A binder at this site has to cover exposed leucine and valine side chains while lying close to several aspartates and glutamates, whose charges are costly to remove from water. The target is an archaeal TrkA-N domain-containing protein, possibly a single domain of it, and the binder is a 118-residue nanobody.

Target sequence: MTKAVIAGADVDGLGDALAAEGVETTRIDTPATADSMDAAGLTDADLFVLTDLNDATAIPLAKELNPDVRVVVYAHDTLPEFAKGQADLAVDPELLGPEVVAEELVG

Starting nanobody: QVQLVESGGGLVQAGGSLRLSCAASGFTDSIDMTAWFRRAPGKEREFVAAIIWDGDMTFYTDSVKGRFTISRDHAKNTVSLQMNSLRPEDTAVYYCATEVDFSPLHYWGQGTRVTVSA

The two are predicted to dock like this:
């Protein structure tokens, strides 16, 4: 069972699309903290999805807590320089809709 | 002067094949993703296929899976869309779009017309 922690409002609906593919989803608010990530089960999750790039520091924090987690950025804003090597996938919702992305992440 | 130029459109009978190309020039930053969209007359633009330049991960809309293949030529900065088993419903103007530097900025080509006759 694929497990995902989703941070932020997710206005474009990637979390719901992942759930429709059978992913166990847990949502947390931004700014994400080590405590909120741990309570959401990030340490044994397969995916960390960030939907609010005002909280881009959550990217390296998620990798610190779970070095094997796959970090997915699904947000409209530019990924800042410090995070570019740490996100495993960064997708603009305007180019790729949530259903297409979710299907590929599960497949 | 970033440019995307589509080519390869034309008229083809149902069941036929076409290969579209998207040539990118003038980019100073790394290309992240190239996608194909299409717009039929009187309809909104819809997603067709995309390729992530790092690792060549691909995405397809359901209606084209198994018939269309997106690929890229690293040496020429081109992305191709091989369209097989074409149907009249595939008739549209096909546009390529490119995202660079993990930014919401999009660059669009002028489009190339594909017409599939019954």
């Amino acid at each position: 069972m694929t497990k995902a922690v989703i941070a932020g409002a997710d206005v474009d609906g990637l979390g719901d699309a992942l759930a429709a593919e059978g992913v166990e989803t847990t949502r947390i608010d931004t700014p994400a903290t080590a405590d909120s990530m741990d309570a959401a089960g990030l340490t044994d999750a397969d995916l960390f999805v960030l939907t609010d790039l005002n909280d881009a520091t959550a990217i390296p924090l998620a990798k610190e807590l779970n070095p094997d987690v796959r970090v997915v950025v699904y947000a409209h804003d530019t990924l800042p320089e410090f995070a570019k090597g740490q996100a495993d996938l960064a997708v603009d919702p305007e180019l790729l809709g949530p259903e297409v992305v979710a299907e590929e992440l599960v497949g | 002067q970033v440019q995307l130029v589509e080519s390869g459109g034309g008229l083809v009978q149902a069941g036929g094949s076409l290969r579209l190309s998207c040539a990118a020039s003038g980019f100073t930053d790394s290309i992240d993703m190239t996608a194909w969209f299409r717009r039929a007359p009187g309809k909104e633009r819809e997603f067709v296929a995309a390729i992530i330049w790092d690792g060549d991960m691909t995405f397809y809309t359901d209606s084209v899976k198994g018939r269309f293949t997106i690929s890229r030529d690293h040496a020429k900065n081109t992305v191709s869309l091989q369209m097989n088993s074409l149907r009249p419903e595939d008739t549209a103007v096909y546009y390529c779009a490119t995202e660079v530097d993990f930014s919401p900025l999009h660059y669009w080509g002028q489009g190339t017309r594909v017409t599939v006759s019954a």

All structures and outcomes here are computed predictions, not measurements, and real binding may differ. Residues are numbered sequentially along each chain, not by an antibody scheme. Each design is one replacement in the reference, meaning the best design so far, and is compared with it.

## Phe59Trp

Replacing the binder's Phe59, in CDR2, with tryptophan is predicted to weaken binding greatly. The phenyl ring lies against target Leu96, Val100, Val101 and Glu104, a mostly nonpolar patch where a loop meets a helix. With tryptophan, no reliable bound arrangement emerges, which suggests that the larger ring does not fit. The starting nanobody remains the reference.

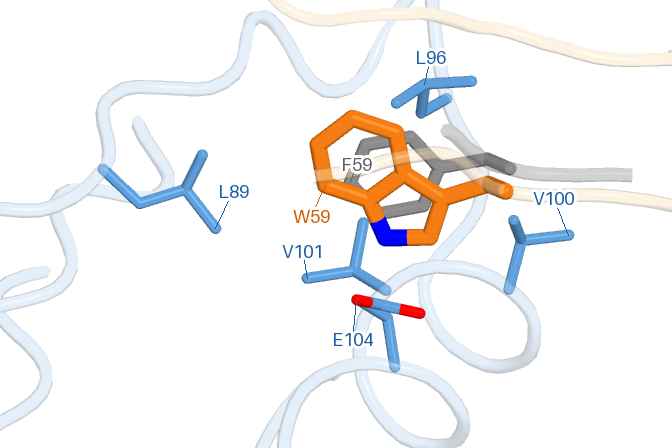
Phe59Trp, with the old side chain in gray, the new one in orange, and target Leu89, Leu96, Val100, Val101 and Glu104 in blue. In every panel, a dashed line is a polar contact in that particular model; a bond that most other predictions lack is treated as absent in the text.

## Ala50Glu

Computed binding goes down sharply with Ala50Glu in CDR2. Alanine only grazes target Leu96, and the glutamate design cannot be placed on the target with confidence. A longer, charged side chain probably both crowds the leucine and loses favorable contact with water. Ala50 stays.

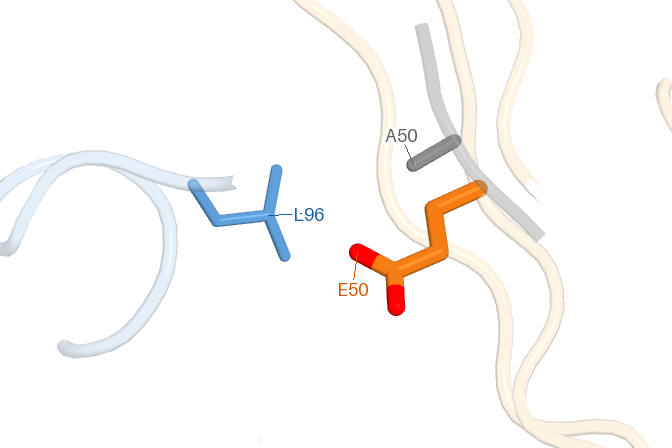
Ala50Glu beside target Leu96.

## Thr58Ile

The CDR2 replacement Thr58Ile is predicted to be tolerated, with no clear gain. Both side chains make only marginal contact with target Glu104, so exchanging a hydroxyl for more hydrocarbon seems to matter little here. The reference keeps threonine.

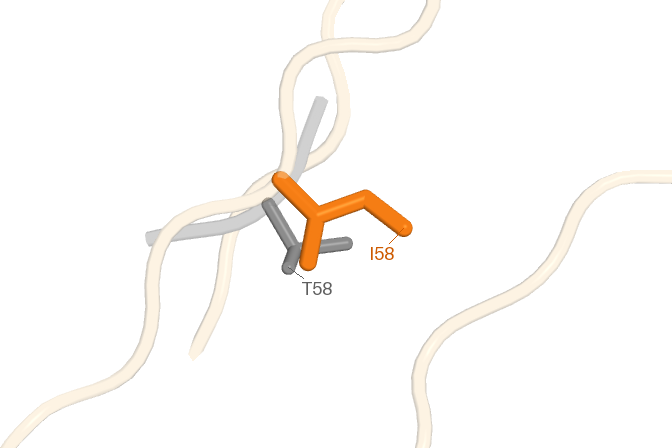
Thr58Ile, with no target residue near enough to be drawn.

## His106Asp

In CDR3, His106Asp is predicted to be damaging. Histidine hydrogen-bonds to target Asp92 and rests against Glu94 and Leu95, whereas the aspartate design has no well-defined binding position. A likely cause is that a carboxylate gives up the hydrogen bond and repels both acidic neighbors. His106 is retained.

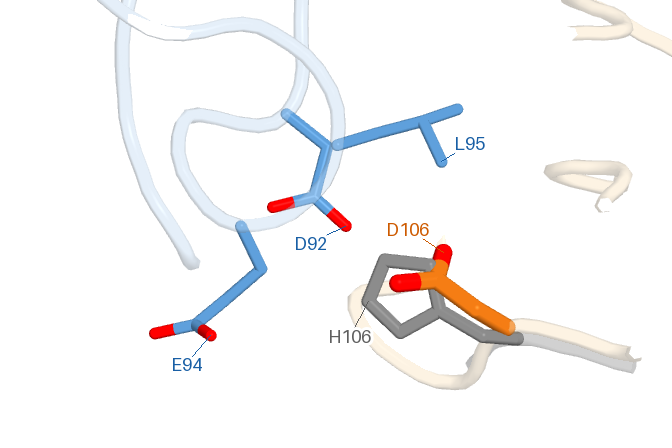
His106Asp with target Asp92, Glu94 and Leu95.

## Ser103Leu

Ser103Leu, also in CDR3, lowers computed binding. Serine forms a hydrogen bond with target Thr78 that a leucine side chain cannot make. The new complex is too uncertain to show whether the lost hydroxyl or the added bulk matters more, and the replacement is dropped.

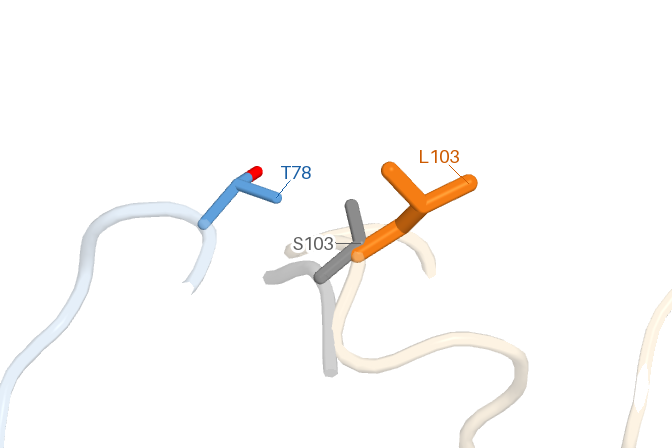
Ser103Leu next to target Thr78.

## Phe102Gly

With Phe102Gly in CDR3, computed binding falls steeply. Phenylalanine sits against target Leu79, Lys84 and Ala90, and its backbone hydrogen-bonds to that of Leu79. The glycine design yields no dependable complex. Glycine could in principle keep the backbone bond, but it removes the side-chain packing and probably loosens the loop. Phe102 stays.

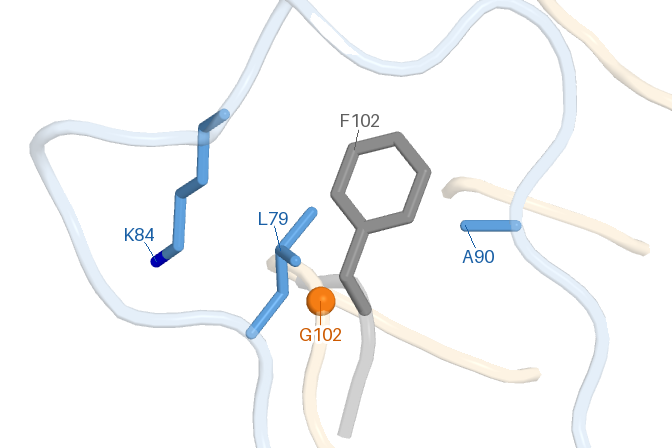
Phe102Gly with target Leu79, Lys84 and Ala90.

## Phe59Tyr

The replacement Phe59Tyr in CDR2 is predicted to be severely damaging. Tyrosine adds only a hydroxyl to the ring that covers target Leu96, Val100, Val101 and Glu104, yet the nanobody no longer has a convincing placement. As with tryptophan, the patch seems to lack room for a larger ring bearing a polar group. The reference is unchanged.

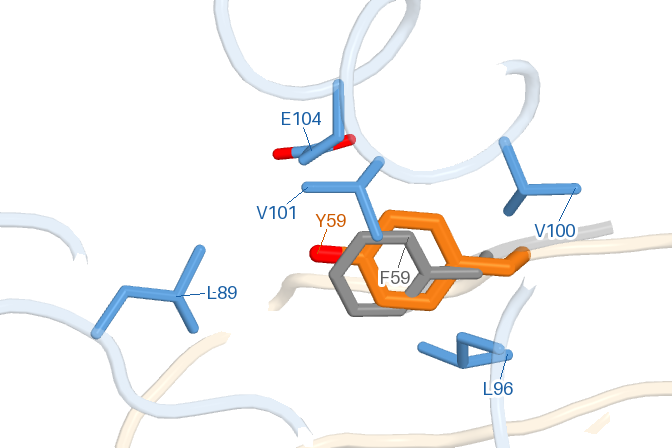
Phe59Tyr among target Leu89, Leu96, Val100, Val101 and Glu104.

## Glu99Gln

Glu99Gln in CDR3 is predicted to strengthen binding. Glutamate touches target Leu95 but holds its negative charge near target Asp92. Glutamine keeps the leucine contact and hydrogen-bonds to the Asp92 backbone. An amide of nearly the same shape thus appears to turn a repulsion into an attraction, outweighing a lost contact between binder Pro104 and target Thr78. This design becomes the reference.

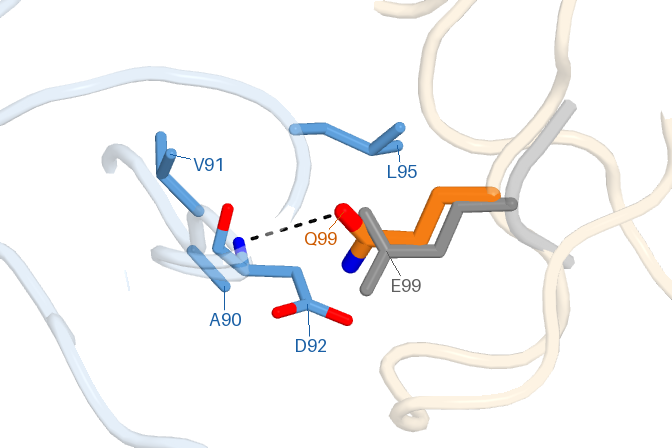
Glu99Gln alongside target Ala90, Val91, Asp92 and Leu95.

## Met33Trp

In CDR1, Met33Trp is predicted to weaken binding by a wide margin. In the reference, the flexible methionine lies on target Leu95 and Leu96. The tryptophan design has no trustworthy bound structure, plausibly because a broad, rigid indole cannot settle into the same space. It is not carried forward.

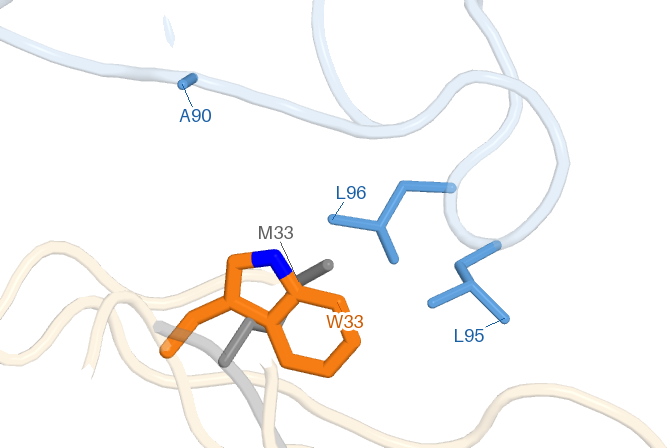
Met33Trp with target Ala90, Leu95 and Leu96.

## Phe102Met

Computed binding goes down with the CDR3 replacement Phe102Met. Methionine preserves the backbone hydrogen bond to target Leu79 and still touches Leu79, Lys84 and Ala90, although binder His106 loses its packing against target Asp92. The local contacts do not explain the decline. Taken with the glycine result, it suggests that a flat ring fills this spot better than a slimmer side chain or none. Phenylalanine is kept.

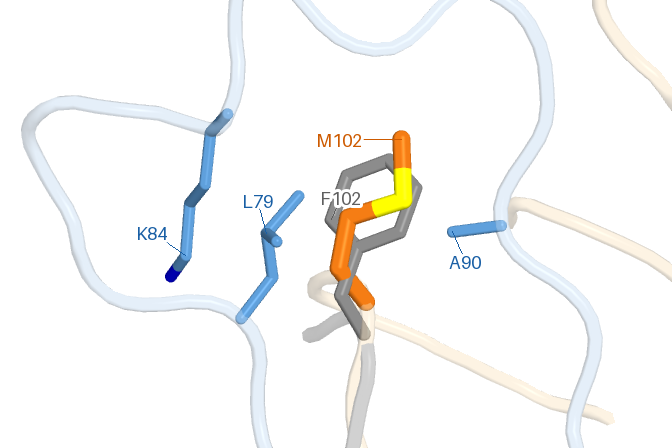
Phe102Met beside target Leu79, Lys84 and Ala90.

## Ile52Thr

The CDR2 replacement Ile52Thr is predicted to be advantageous. Isoleucine rests on target Leu89, which the smaller threonine hardly reaches. The gains appear elsewhere: binder Ala35 meets target Leu95, and binder Gln99 adds a hydrogen bond to the backbone of target Ala90. Less bulk at position 52 may let the rest of the surface seat more closely. Thr52 joins Gln99 in the reference.

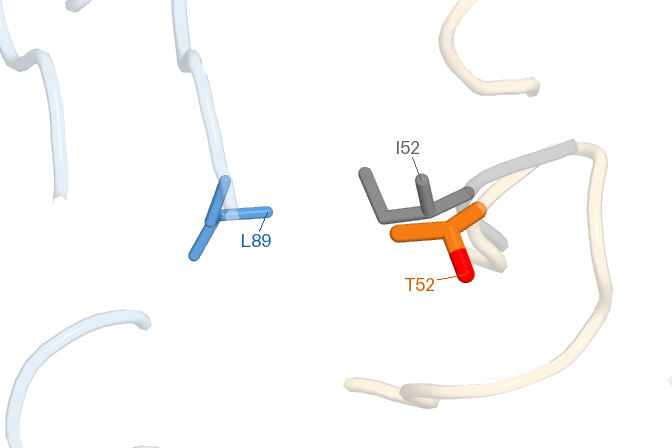
Ile52Thr near target Leu89.

## Ala97Ile

Ala97Ile, at the base of CDR3, leaves computed binding about level. Isoleucine makes real contact with target Leu95, which alanine only brushes. Binder Gln99 also gains packing against that leucine, while binder His106 loses contact with target Glu94. These changes may offset each other, and the reference keeps alanine.

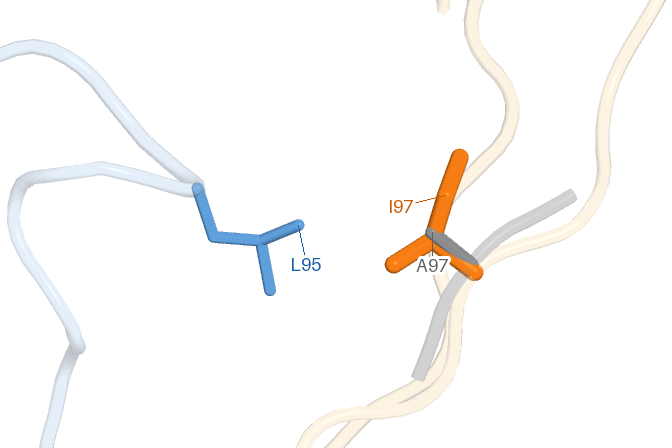
Ala97Ile next to target Leu95.

## Met57His

With Met57His in CDR2, computed binding goes up. Methionine lies against target Leu89 and Glu104, and histidine keeps both contacts while adding a hydrogen bond to Glu104. Imidazole offers a flat face and a hydrogen-bond donor, which probably suits this border between nonpolar and acidic surface. The replacement enters the reference.

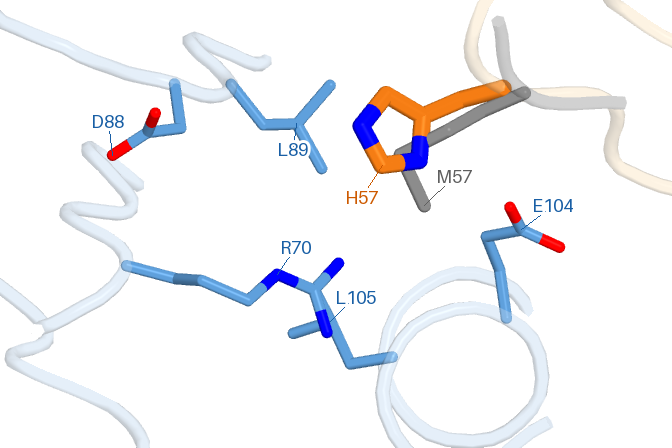
Met57His with target Arg70, Asp88, Leu89, Glu104 and Leu105.

## Phe59Pro

Phe59Pro in CDR2 is predicted to weaken binding. In the current reference, phenylalanine spans target Leu89, Leu96, Val100, Val101 and Glu104, while proline reaches only Val100 and Glu104. Uncovering much of the patch is the likely cost, and proline may also strain the backbone. Phe59 stays.

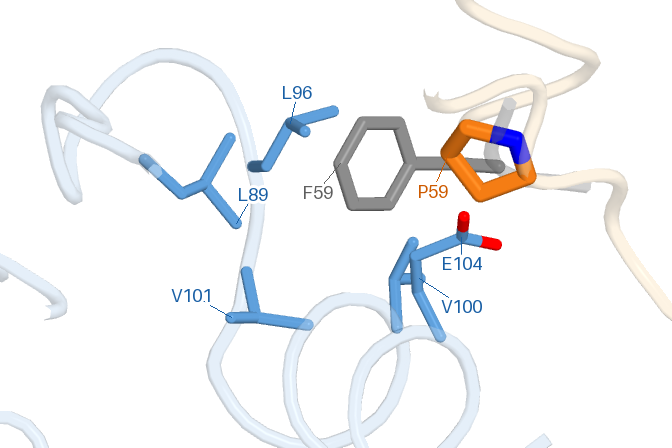
Phe59Pro facing target Leu89, Leu96, Val100, Val101 and Glu104.

## Ala97Leu

In CDR3, Ala97Leu is predicted to be roughly neutral. Like isoleucine, leucine turns a glancing contact with target Leu95 into a fuller one. However, binder Ala35 and Ala50 lose their contacts with target Leu95 and Leu96, respectively. Extra bulk here seems to redistribute packing without improving it, and the reference is unchanged.

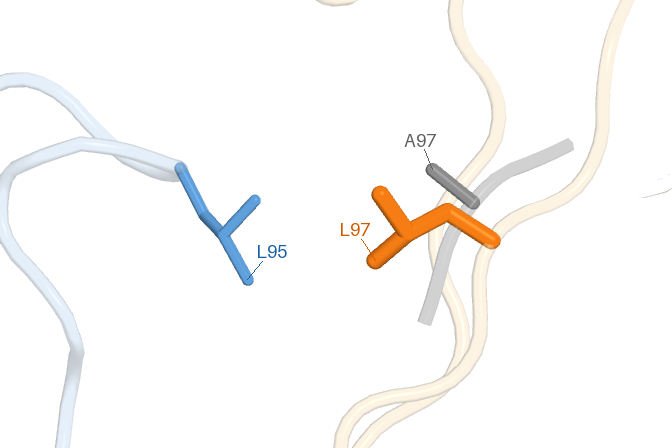
Ala97Leu beside target Leu95.

## Met33Ile

The CDR1 replacement Met33Ile is predicted to strengthen binding. Methionine in the reference touches target Leu95 and Leu96, and isoleucine reaches Val91 as well. A compact, branched side chain appears to match this cluster better than methionine or the much larger tryptophan. The gain comes even though binder Ala35 loses contact with target Leu95 and binder Asp101 loses its salt bridge to target Lys84. Ile33 is carried forward.

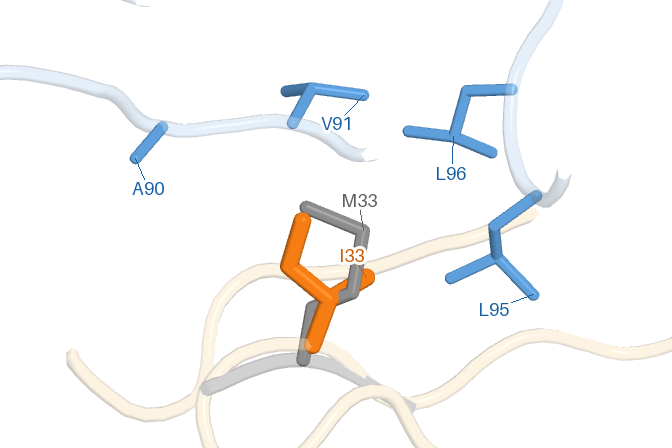
Met33Ile with target Ala90, Val91, Leu95 and Leu96.

## Phe59Tyr in the updated reference

Made in this background, Phe59Tyr in CDR2 sends computed binding far down. Phenylalanine covers target Leu89, Leu96, Val100, Val101 and Glu104, and the tyrosine design again gives no credible complex. The repeat suggests a local intolerance of the hydroxyl that the other replacements do not relieve. The reference stands.

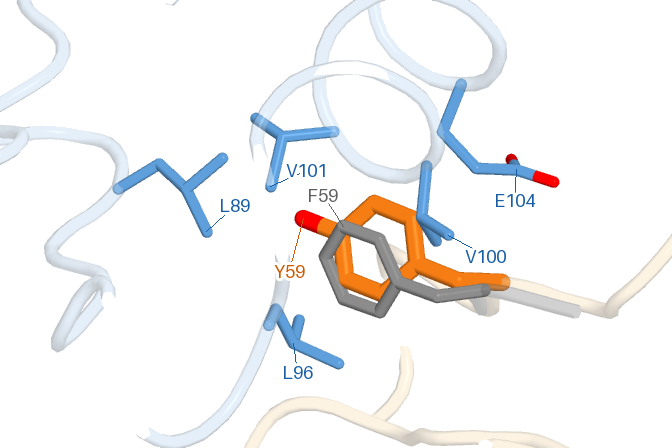
Phe59Tyr surrounded by target Leu89, Leu96, Val100, Val101 and Glu104.

## What the target asks of a binder

The best design combines Met33Ile, Ile52Thr, Met57His and Glu99Gln. It is predicted to bind far better than the starting nanobody, and its interface is modelled with confidence.

Final nanobody: QVQLVESGGGLVQAGGSLRLSCAASGFTDSIDITAWFRRAPGKEREFVAAITWDGDHTFYTDSVKGRFTISRDHAKNTVSLQMNSLRPEDTAVYYCATQVDFSPLHYWGQGTRVTVSA

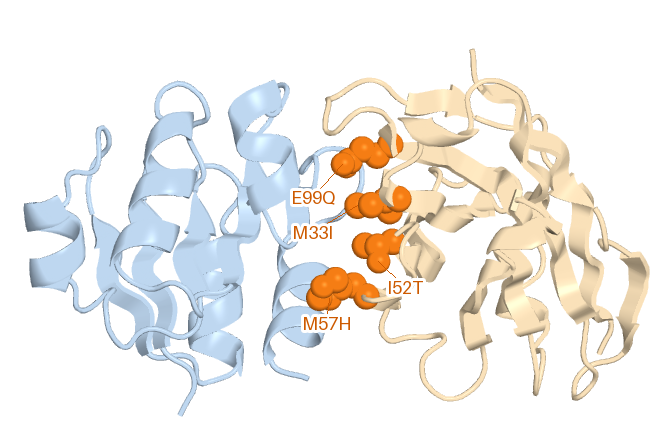
The whole final complex, with the target in pale blue, the binder in pale orange and the side chains that differ from the start as orange spheres.

The predictions favor closely fitted nonpolar side chains over the target's leucines and valines. Binder position 59 does best with phenylalanine, since every alternative tried, larger or smaller, fares worse, and position 33 does best with isoleucine. Framework Phe37 and Phe47 also cover this surface, though neither is varied. In CDR3, position 102 favors phenylalanine against target Leu79, Lys84 and Ala90.

Around that core, the predictions favor hydrogen-bond donors without negative charge: binder His57 toward target Glu104, Gln99 toward the target backbone at Ala90 and Asp92, and His106 toward target Asp92. Binder Lys65 forms a salt bridge with target Glu103, whose value is untested. The smaller residues tried are preferred at binder positions 50 (alanine), 52 (threonine) and 103 (serine), while added hydrocarbon at 58 or 97 brings no clear benefit.

The changes to avoid, by these predictions, are acidic side chains at binder positions 50, 99 and 106, tryptophan at 33 or 59, loss of the ring at 59 or 102, and even an added hydroxyl on Phe59.